Target, a poly(rC)-binding protein-like protein from Bilateria, possibly a single domain of it: MPVTLKLIVPASQCGSLIGKGGSKIKEIREITGASIQVASEMLPNSTERAVTLSGSADSITKSIYQICCVMLERRKIN

Starting binder, a nanobody numbered sequentially rather than by an antibody scheme: QVQLVETGGGLVQAGGSLRLSCAASGNISGIILMGWFRQAPGKQRELVAAIMSGGTRIYADSVKGRFTISRDNTKGSVYLQMNSLKPEDTAVYYCAALRPLNPFSGEWYWGRGTQVTVSS

The two are predicted to dock like this:
Amino acid sequence: MPVTLKLIVPASQCGSLIGKGGSKIKEIREITGASIQVASEMLPNSTERAVTLSGSADSITKSIYQICCVMLERRKIN
Amino acid sequence: QVQLVETGGGLVQAGGSLRLSCAASGNISGIILMGWFRQAPGKQRELVAAIMSGGTRIYADSVKGRFTISRDNTKGSVYLQMNSLKPEDTAVYYCAALRPLNPFSGEWYWGRGTQVTVSS
């Protein structure tokens, strides 16, 4: 049975997660087999956006790893 | 290897608070994420909250605003402050740690879990 997990993520990290022309998020979907949707708008009165993951527990776990790797790289930007 | 030990679980009334602690030991170099997962009876294990080595925090939507994850880098300990608890938060809570293996995958380490029961 597929699992759906909705995460609340800083909007500043979402650009890196999507990548130039959607290239990073497309890669993550291919590697993990997970459905990944990044909300186009921030939450009301917030600087955060929702990231929704769907798939098997294994696919979601793999997605978290990929997301973590992206966010660590983004942290190095001045 | 990494050993993770959870403490702080228990029985609490709805609206109450608990603080979970996770002590990490062994070879903790290279850990890029520590956090908490939970599993209720008949449900799959789900992410609750995580903190990355760079300090970025992630929360499941269901707990955002009620739970706060924090880390003591000197001790290698991670904490989950759980406020405004609801019966739906009842689950076994597992501490987890993630170390990279290659560009595509990481190795997950899991604690044995601590039971949190929220009664109405």

The site combines a helical face of the target, including Ile64, Tyr65, Cys68, Met71 and Leu72, with a strand running from Thr4 to Val9. At the start, the binder's CDR loops cover the helix, while its Tyr59 and Asp61 pair with the strand through backbone hydrogen bonds. Every structure and binding effect here is a model's prediction, and none is an experimental finding.

Round 1. Do Met52 to Ile in CDR2 and Phe104 to Leu in CDR3 hurt or help binding?

Result: They are predicted to help, and the pair becomes the current lead. Ile52 still packs against target Cys68, Met71 and Leu72. Leu104 still touches target Ile31 and keeps the backbone hydrogen bond to Gln66. Binder Thr56 gains a hydrogen bond to target Gln13. These compact hydrophobic residues may fit more snugly, though neither can be credited alone.

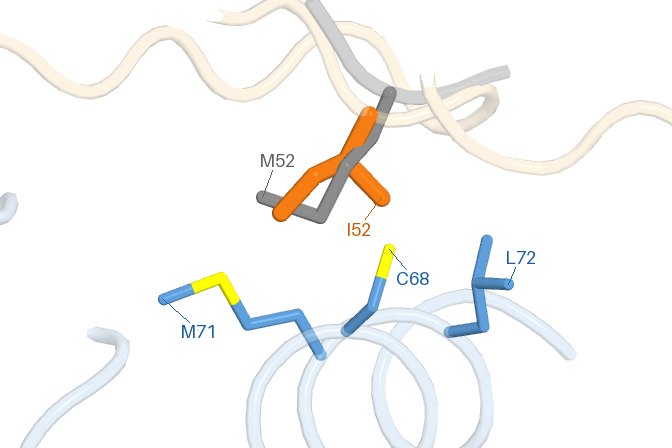
Met52 to Ile beside target Cys68, Met71 and Leu72, with the old side chain gray, the new one orange and target residues blue. Here and below, any dashes link polar atoms that lie close in one sampled model; the text counts only contacts that most of the models share.

Round 2. Is binding lost with Ile58 to Pro in CDR2?

Result: Yes, predicted binding declines sharply. Ile58 only grazes target Leu7, Ile8, Val9 and Met71, yet with proline the model cannot place the binder reliably. Proline restricts the backbone and lacks an amide hydrogen, which may disturb the strand pairing of neighbouring binder Tyr59.

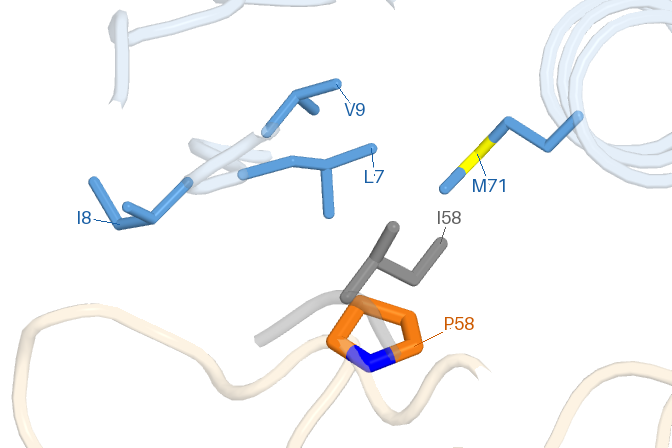
Ile58 to Pro near target Leu7, Ile8, Val9 and Met71.

Round 3. Would you expect Asn102 to Asp in CDR3 to loosen the binder's hold?

Result: No, the modelled hold is about the same, and the lead keeps Asn102. Both residues make a backbone hydrogen bond to target Tyr65, which probably explains why the added charge matters little.

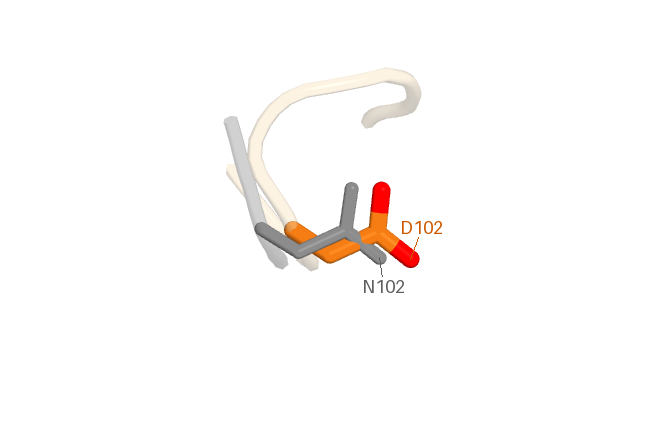
Asn102 to Asp, with no target residue close enough to draw.

Round 4. Consider Arg57 to Leu with Ile58 to Tyr, both in CDR2. Do they raise, lower or preserve binding?

Result: They greatly lower predicted binding, and no dependable complex emerges. The original residues lie lightly against the target strand, Arg57 near Ile8 and Pro10. A tyrosine ring may crowd this seam, but the loss of arginine could also be responsible.

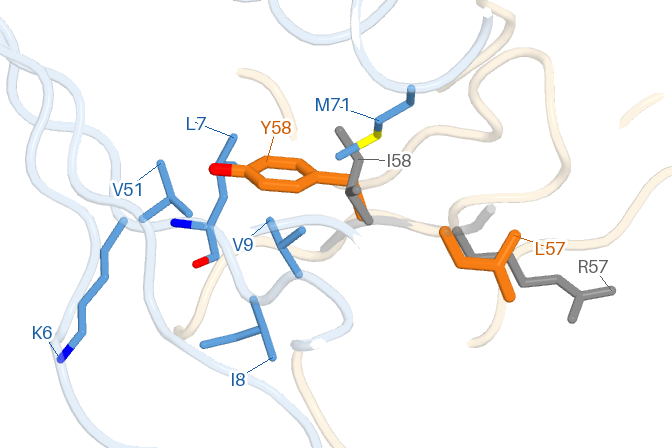
Arg57 to Leu and Ile58 to Tyr, overlaid on the earlier pose near target Lys6 through Val9, Val51 and Met71.

Round 5. Does pairing Ser53 to Asn in CDR2 with Pro100 to Leu in CDR3 hurt or help?

Result: It hurts predicted binding badly, leaving the binder's position uncertain. Ser53 brushes target Leu72, and Pro100 rests on target Tyr65. Removing proline may slacken the loop over that ring, though the substitutions cannot be separated.

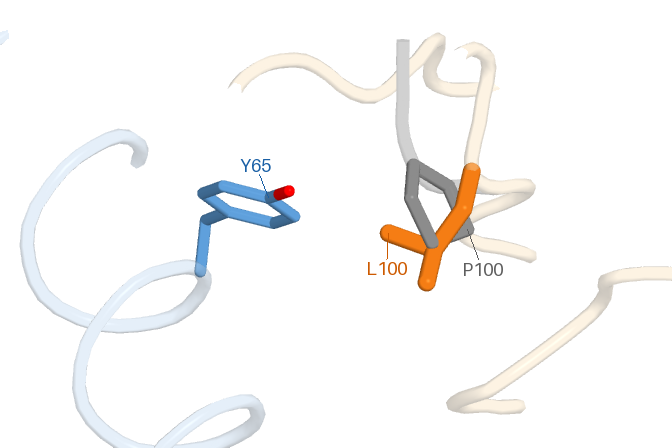
Pro100 to Leu, overlaid on the earlier pose beside target Tyr65.

Round 6. Is binding lost with Ile52 to Leu and Leu104 to Arg?

Result: No, predicted binding is roughly preserved, and the lead stands. Leu52 covers the same hydrophobic patch. Arg104 gives up target Ile31 but keeps the backbone bond to Gln66. Binder Thr56 loses its bond to target Gln13, while binder Gln44 and Ile58 pick up target Ala57 and Leu7 respectively, perhaps compensating.

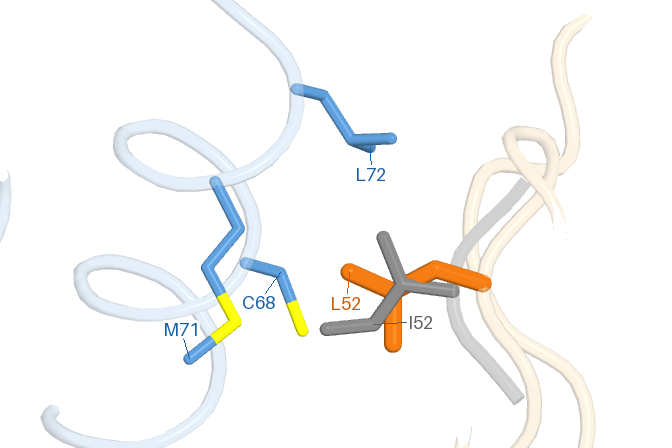
Ile52 to Leu beside target Cys68, Met71 and Leu72.

Round 7. Would you expect Ser53 to Asn, combined with Trp108 to Phe in CDR3, to loosen the hold?

Result: Yes, the computed hold loosens greatly, and no credible arrangement is found. Trp108 lies against target Thr61 and Ile64, which a smaller ring might cover less well. However, Asn53 is shared with round 5 and could underlie both losses.

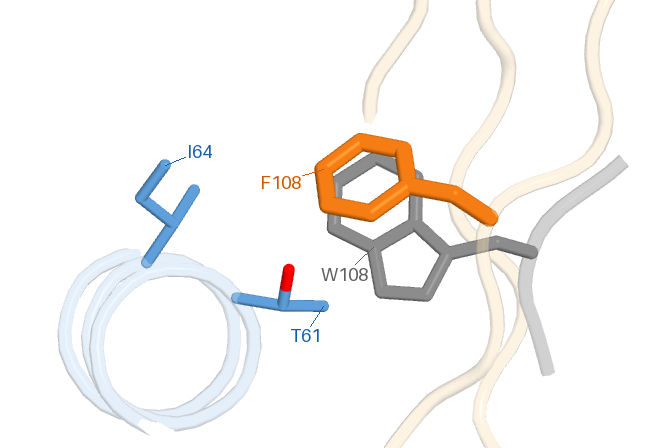
Trp108 to Phe beside target Thr61 and Ile64.

Round 8. Consider Thr56 to Lys and Tyr59 to Trp in CDR2. Does binding rise, fall or hold?

Result: It falls steeply in the prediction, with no trustworthy placement. Thr56 packs against target Pro10 and Met71 and hydrogen-bonds to Gln13, while Tyr59 pairs with the backbone of target Ile8. A long, charged lysine may not suit the threonine's niche, or tryptophan may upset the pairing.

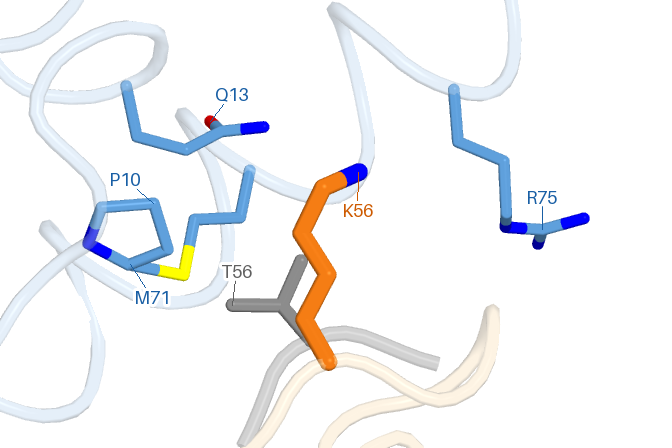
Thr56 to Lys near target Pro10, Gln13, Met71 and Arg75.

Round 9. Do Ile58 to Met and Trp108 to Asn hurt or help?

Result: They are predicted to hurt severely, and the binding geometry becomes unreliable. Small, polar asparagine is probably a poor cover for target Ile64, and methionine lacks the branching that suits isoleucine to a strand. Either could be the cause.

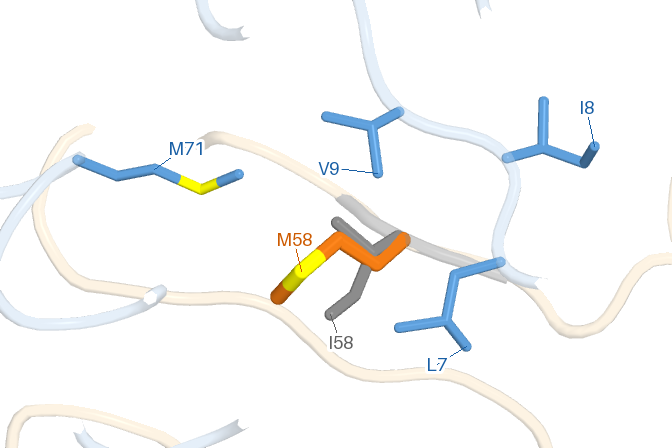
Ile58 to Met, overlaid on the earlier pose near target Leu7, Ile8, Val9 and Met71.

Round 10. Is binding lost with Leu33 to Phe in CDR1 and Leu101 to Trp in CDR3?

Result: Yes, predicted binding drops heavily, and the model settles on no convincing complex. Leu33 sits against target Cys68, and Leu101 skims target Tyr65. One or both rigid rings may be too bulky here.

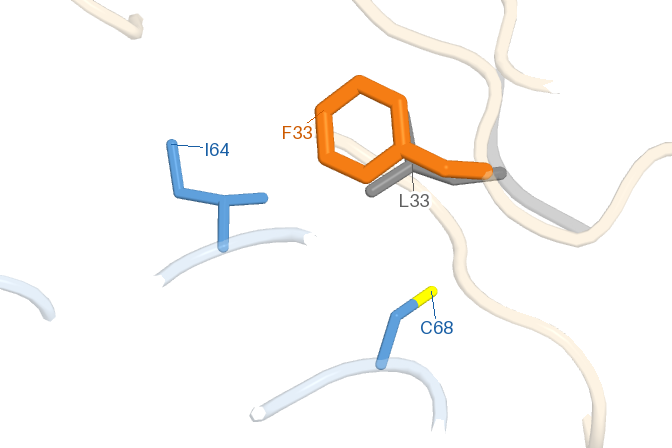
Leu33 to Phe, overlaid on the earlier pose beside target Ile64 and Cys68.

Round 11. Would you expect Ser105 to Asp in CDR3 to loosen the hold?

Result: No, it tightens the modelled hold, and Asp105 joins the lead. A backbone hydrogen bond to target Tyr65 gives way to faint contact with target Lys62 and Tyr65. Attraction to the lysine might contribute, but no salt bridge appears, so the contacts leave the gain unexplained.

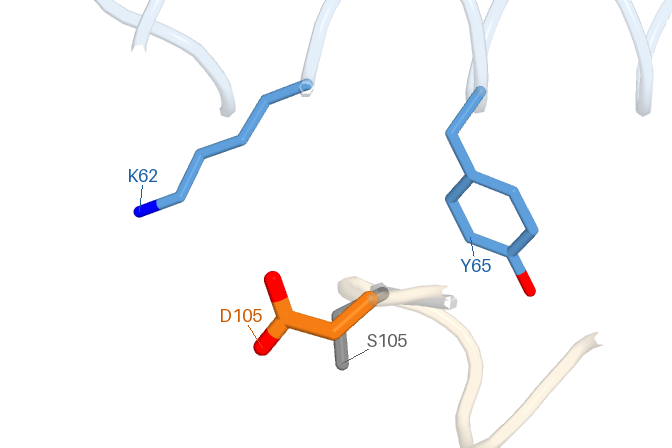
Ser105 to Asp near target Lys62 and Tyr65.

Round 12. Consider Leu33 to Met. Does it raise, lower or preserve binding?

Result: It raises predicted binding and is carried forward. Met33 keeps the contact with target Cys68. Binder Ile58 now packs against target Met71, while binder Ile52 leaves target Leu72. A flexible, unbranched side chain may let the surfaces settle together more comfortably.

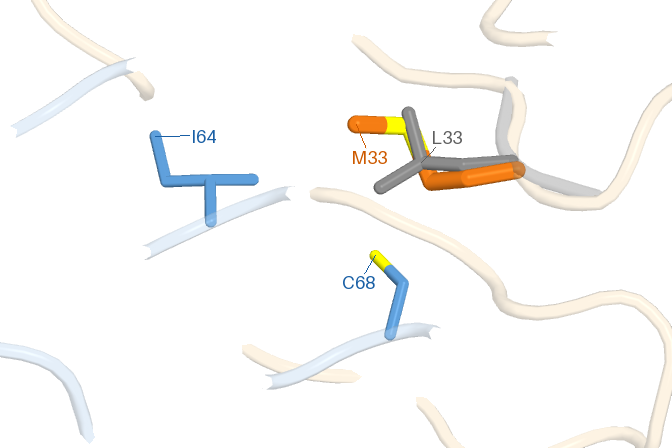
Leu33 to Met beside target Ile64 and Cys68.

Round 13. Do Ser53 to Val and, in CDR3, Leu98 to Phe hurt or help?

Result: They hurt predicted binding greatly. Val53 reaches target Met71, Leu72 and Arg75, and Phe98 stays on target Tyr65, but the binder shifts. Despite new contacts elsewhere, its Ile32, Leu47 and Thr56 lose target Tyr65, Leu7 and Pro10 respectively. The added bulk may displace it.

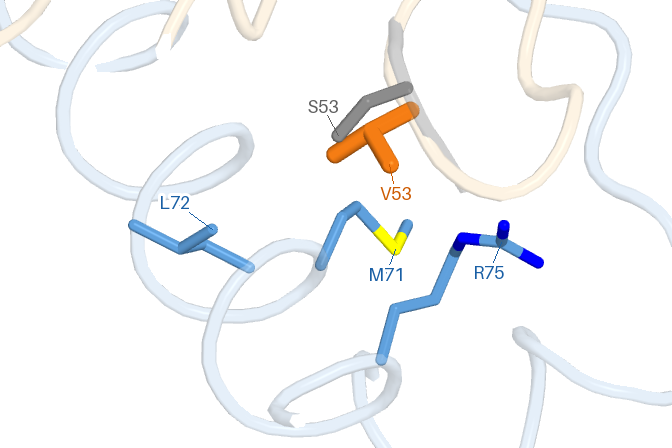
Ser53 to Val near target Met71, Leu72 and Arg75, with the old binder overlaid on the new pose.

Round 14. Is binding lost with Leu98 to Trp?

Result: Yes, the predicted decline is large. Tryptophan still meets target Tyr65, but the binder moves, again pulling its Ile32 off that ring and its Leu47 off target Leu7. Since this substitution acts alone, it suggests there is little room for an aromatic at position 98.

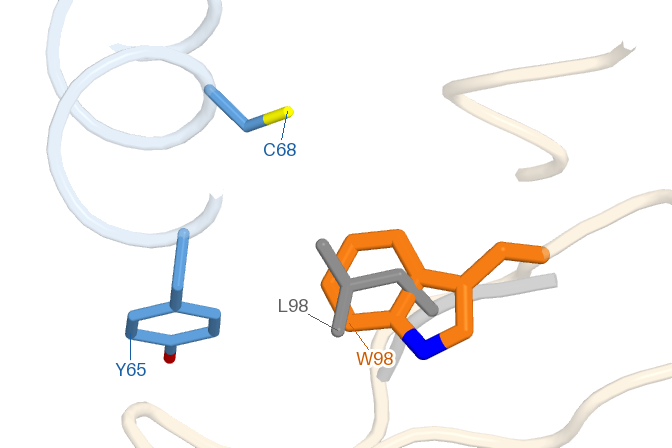
Leu98 to Trp beside target Tyr65 and Cys68.

Round 15. Would you expect Gly54 to Thr in CDR2, with Asp105 back to Ser, to loosen the hold?

Result: No, the computed hold is essentially unchanged, and the lead keeps Gly54 and Asp105. Thr54 trades a backbone hydrogen bond to target Arg75 for packing against Leu72, and Ser105 regains its bond to target Tyr65. Threonine may be offsetting the loss of aspartate.

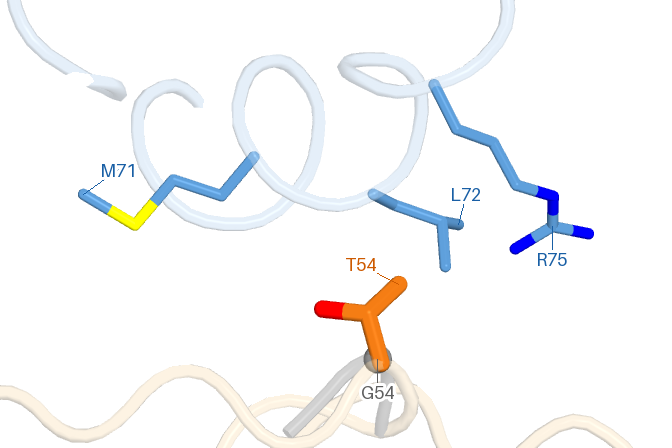
Gly54 to Thr near target Met71, Leu72 and Arg75.

Round 16. Consider Leu98 to Gly. Does it raise, lower or preserve binding?

Result: It lowers predicted binding drastically, and the binder has no well-defined position. Glycine removes the side chain lying against target Tyr65 and makes the backbone more flexible. Taken with the aromatic variants, this suggests the spot needs filling to about leucine's size.

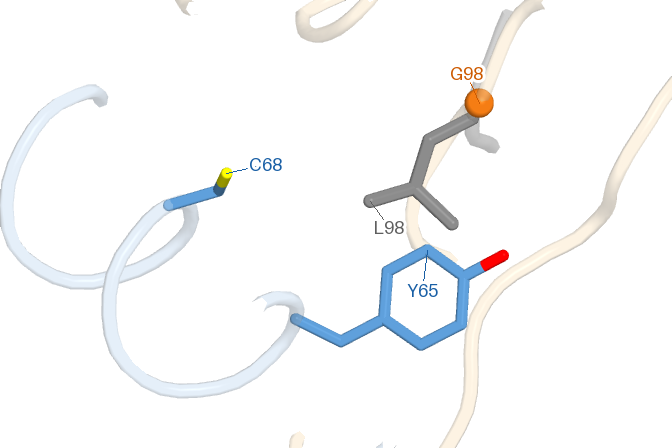
Leu98 to Gly beside target Tyr65 and Cys68.

Round 17. Do Gly30 to Tyr in CDR1 and Trp108 to Tyr hurt or help?

Result: They help predicted binding, and both enter the lead. Position 30 has no consistent target contact before or after, and Tyr108 only brushes target Ile64, so Trp108's packing appears dispensable. The binder shifts, bringing its Ile32, Met33 and Thr56 against target Cys68, Ile64 and Leu7 respectively, while Thr56 leaves target Pro10 and Gln13. A similar shift accompanies the loss in round 13, so these contacts do not explain the gain or assign it to either tyrosine.

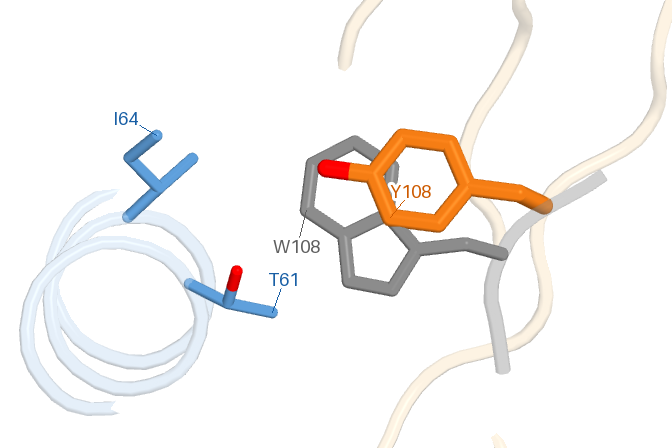
Trp108 to Tyr near target Thr61 and Ile64.

The best design overall carries Tyr30, Met33, Ile52, Leu104, Asp105 and Tyr108, and is predicted to bind far better than the start, with a confidently modelled interface: QVQLVETGGGLVQAGGSLRLSCAASGNISYIIMMGWFRQAPGKQRELVAAIISGGTRIYADSVKGRFTISRDNTKGSVYLQMNSLKPEDTAVYYCAALRPLNPLDGEYYWGRGTQVTVSS

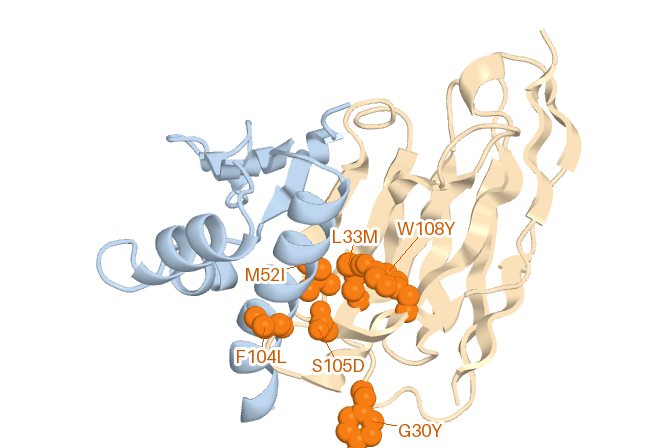
The final complex, with the target pale blue, the binder pale orange and side chains that differ from the start as orange spheres.

What does this target want from a binder?

On the helix, the predictions favor medium-sized hydrophobic side chains: binder Ile32 across target Tyr65, Cys68 and Leu72, Met33 against Ile64 and Cys68, and Ile52, or perhaps leucine, against Cys68 and Met71. Binder Leu98 and Pro100 rest on target Tyr65. The CDR3 contacts beyond them are mainly backbone hydrogen bonds to target Tyr65 and Gln66, and positions 102 and 104 appear to tolerate charge. Aspartate is modestly favored at 105, and tyrosines at 30 and 108 as a pair.

Along the strand, the predictions favor intact backbone pairing. In the final model, binder Arg57, Tyr59 and Asp61 bond to target Ile8, Lys6 and Thr4 respectively, with binder Ile58 packed against target Leu5, Leu7 and Ile64.

The clearest things to avoid are proline at binder position 58 and tryptophan or glycine at 98. Larger residues at 53, phenylalanine at 33 and lysine at 56 are also suspect, although each appears only alongside another substitution.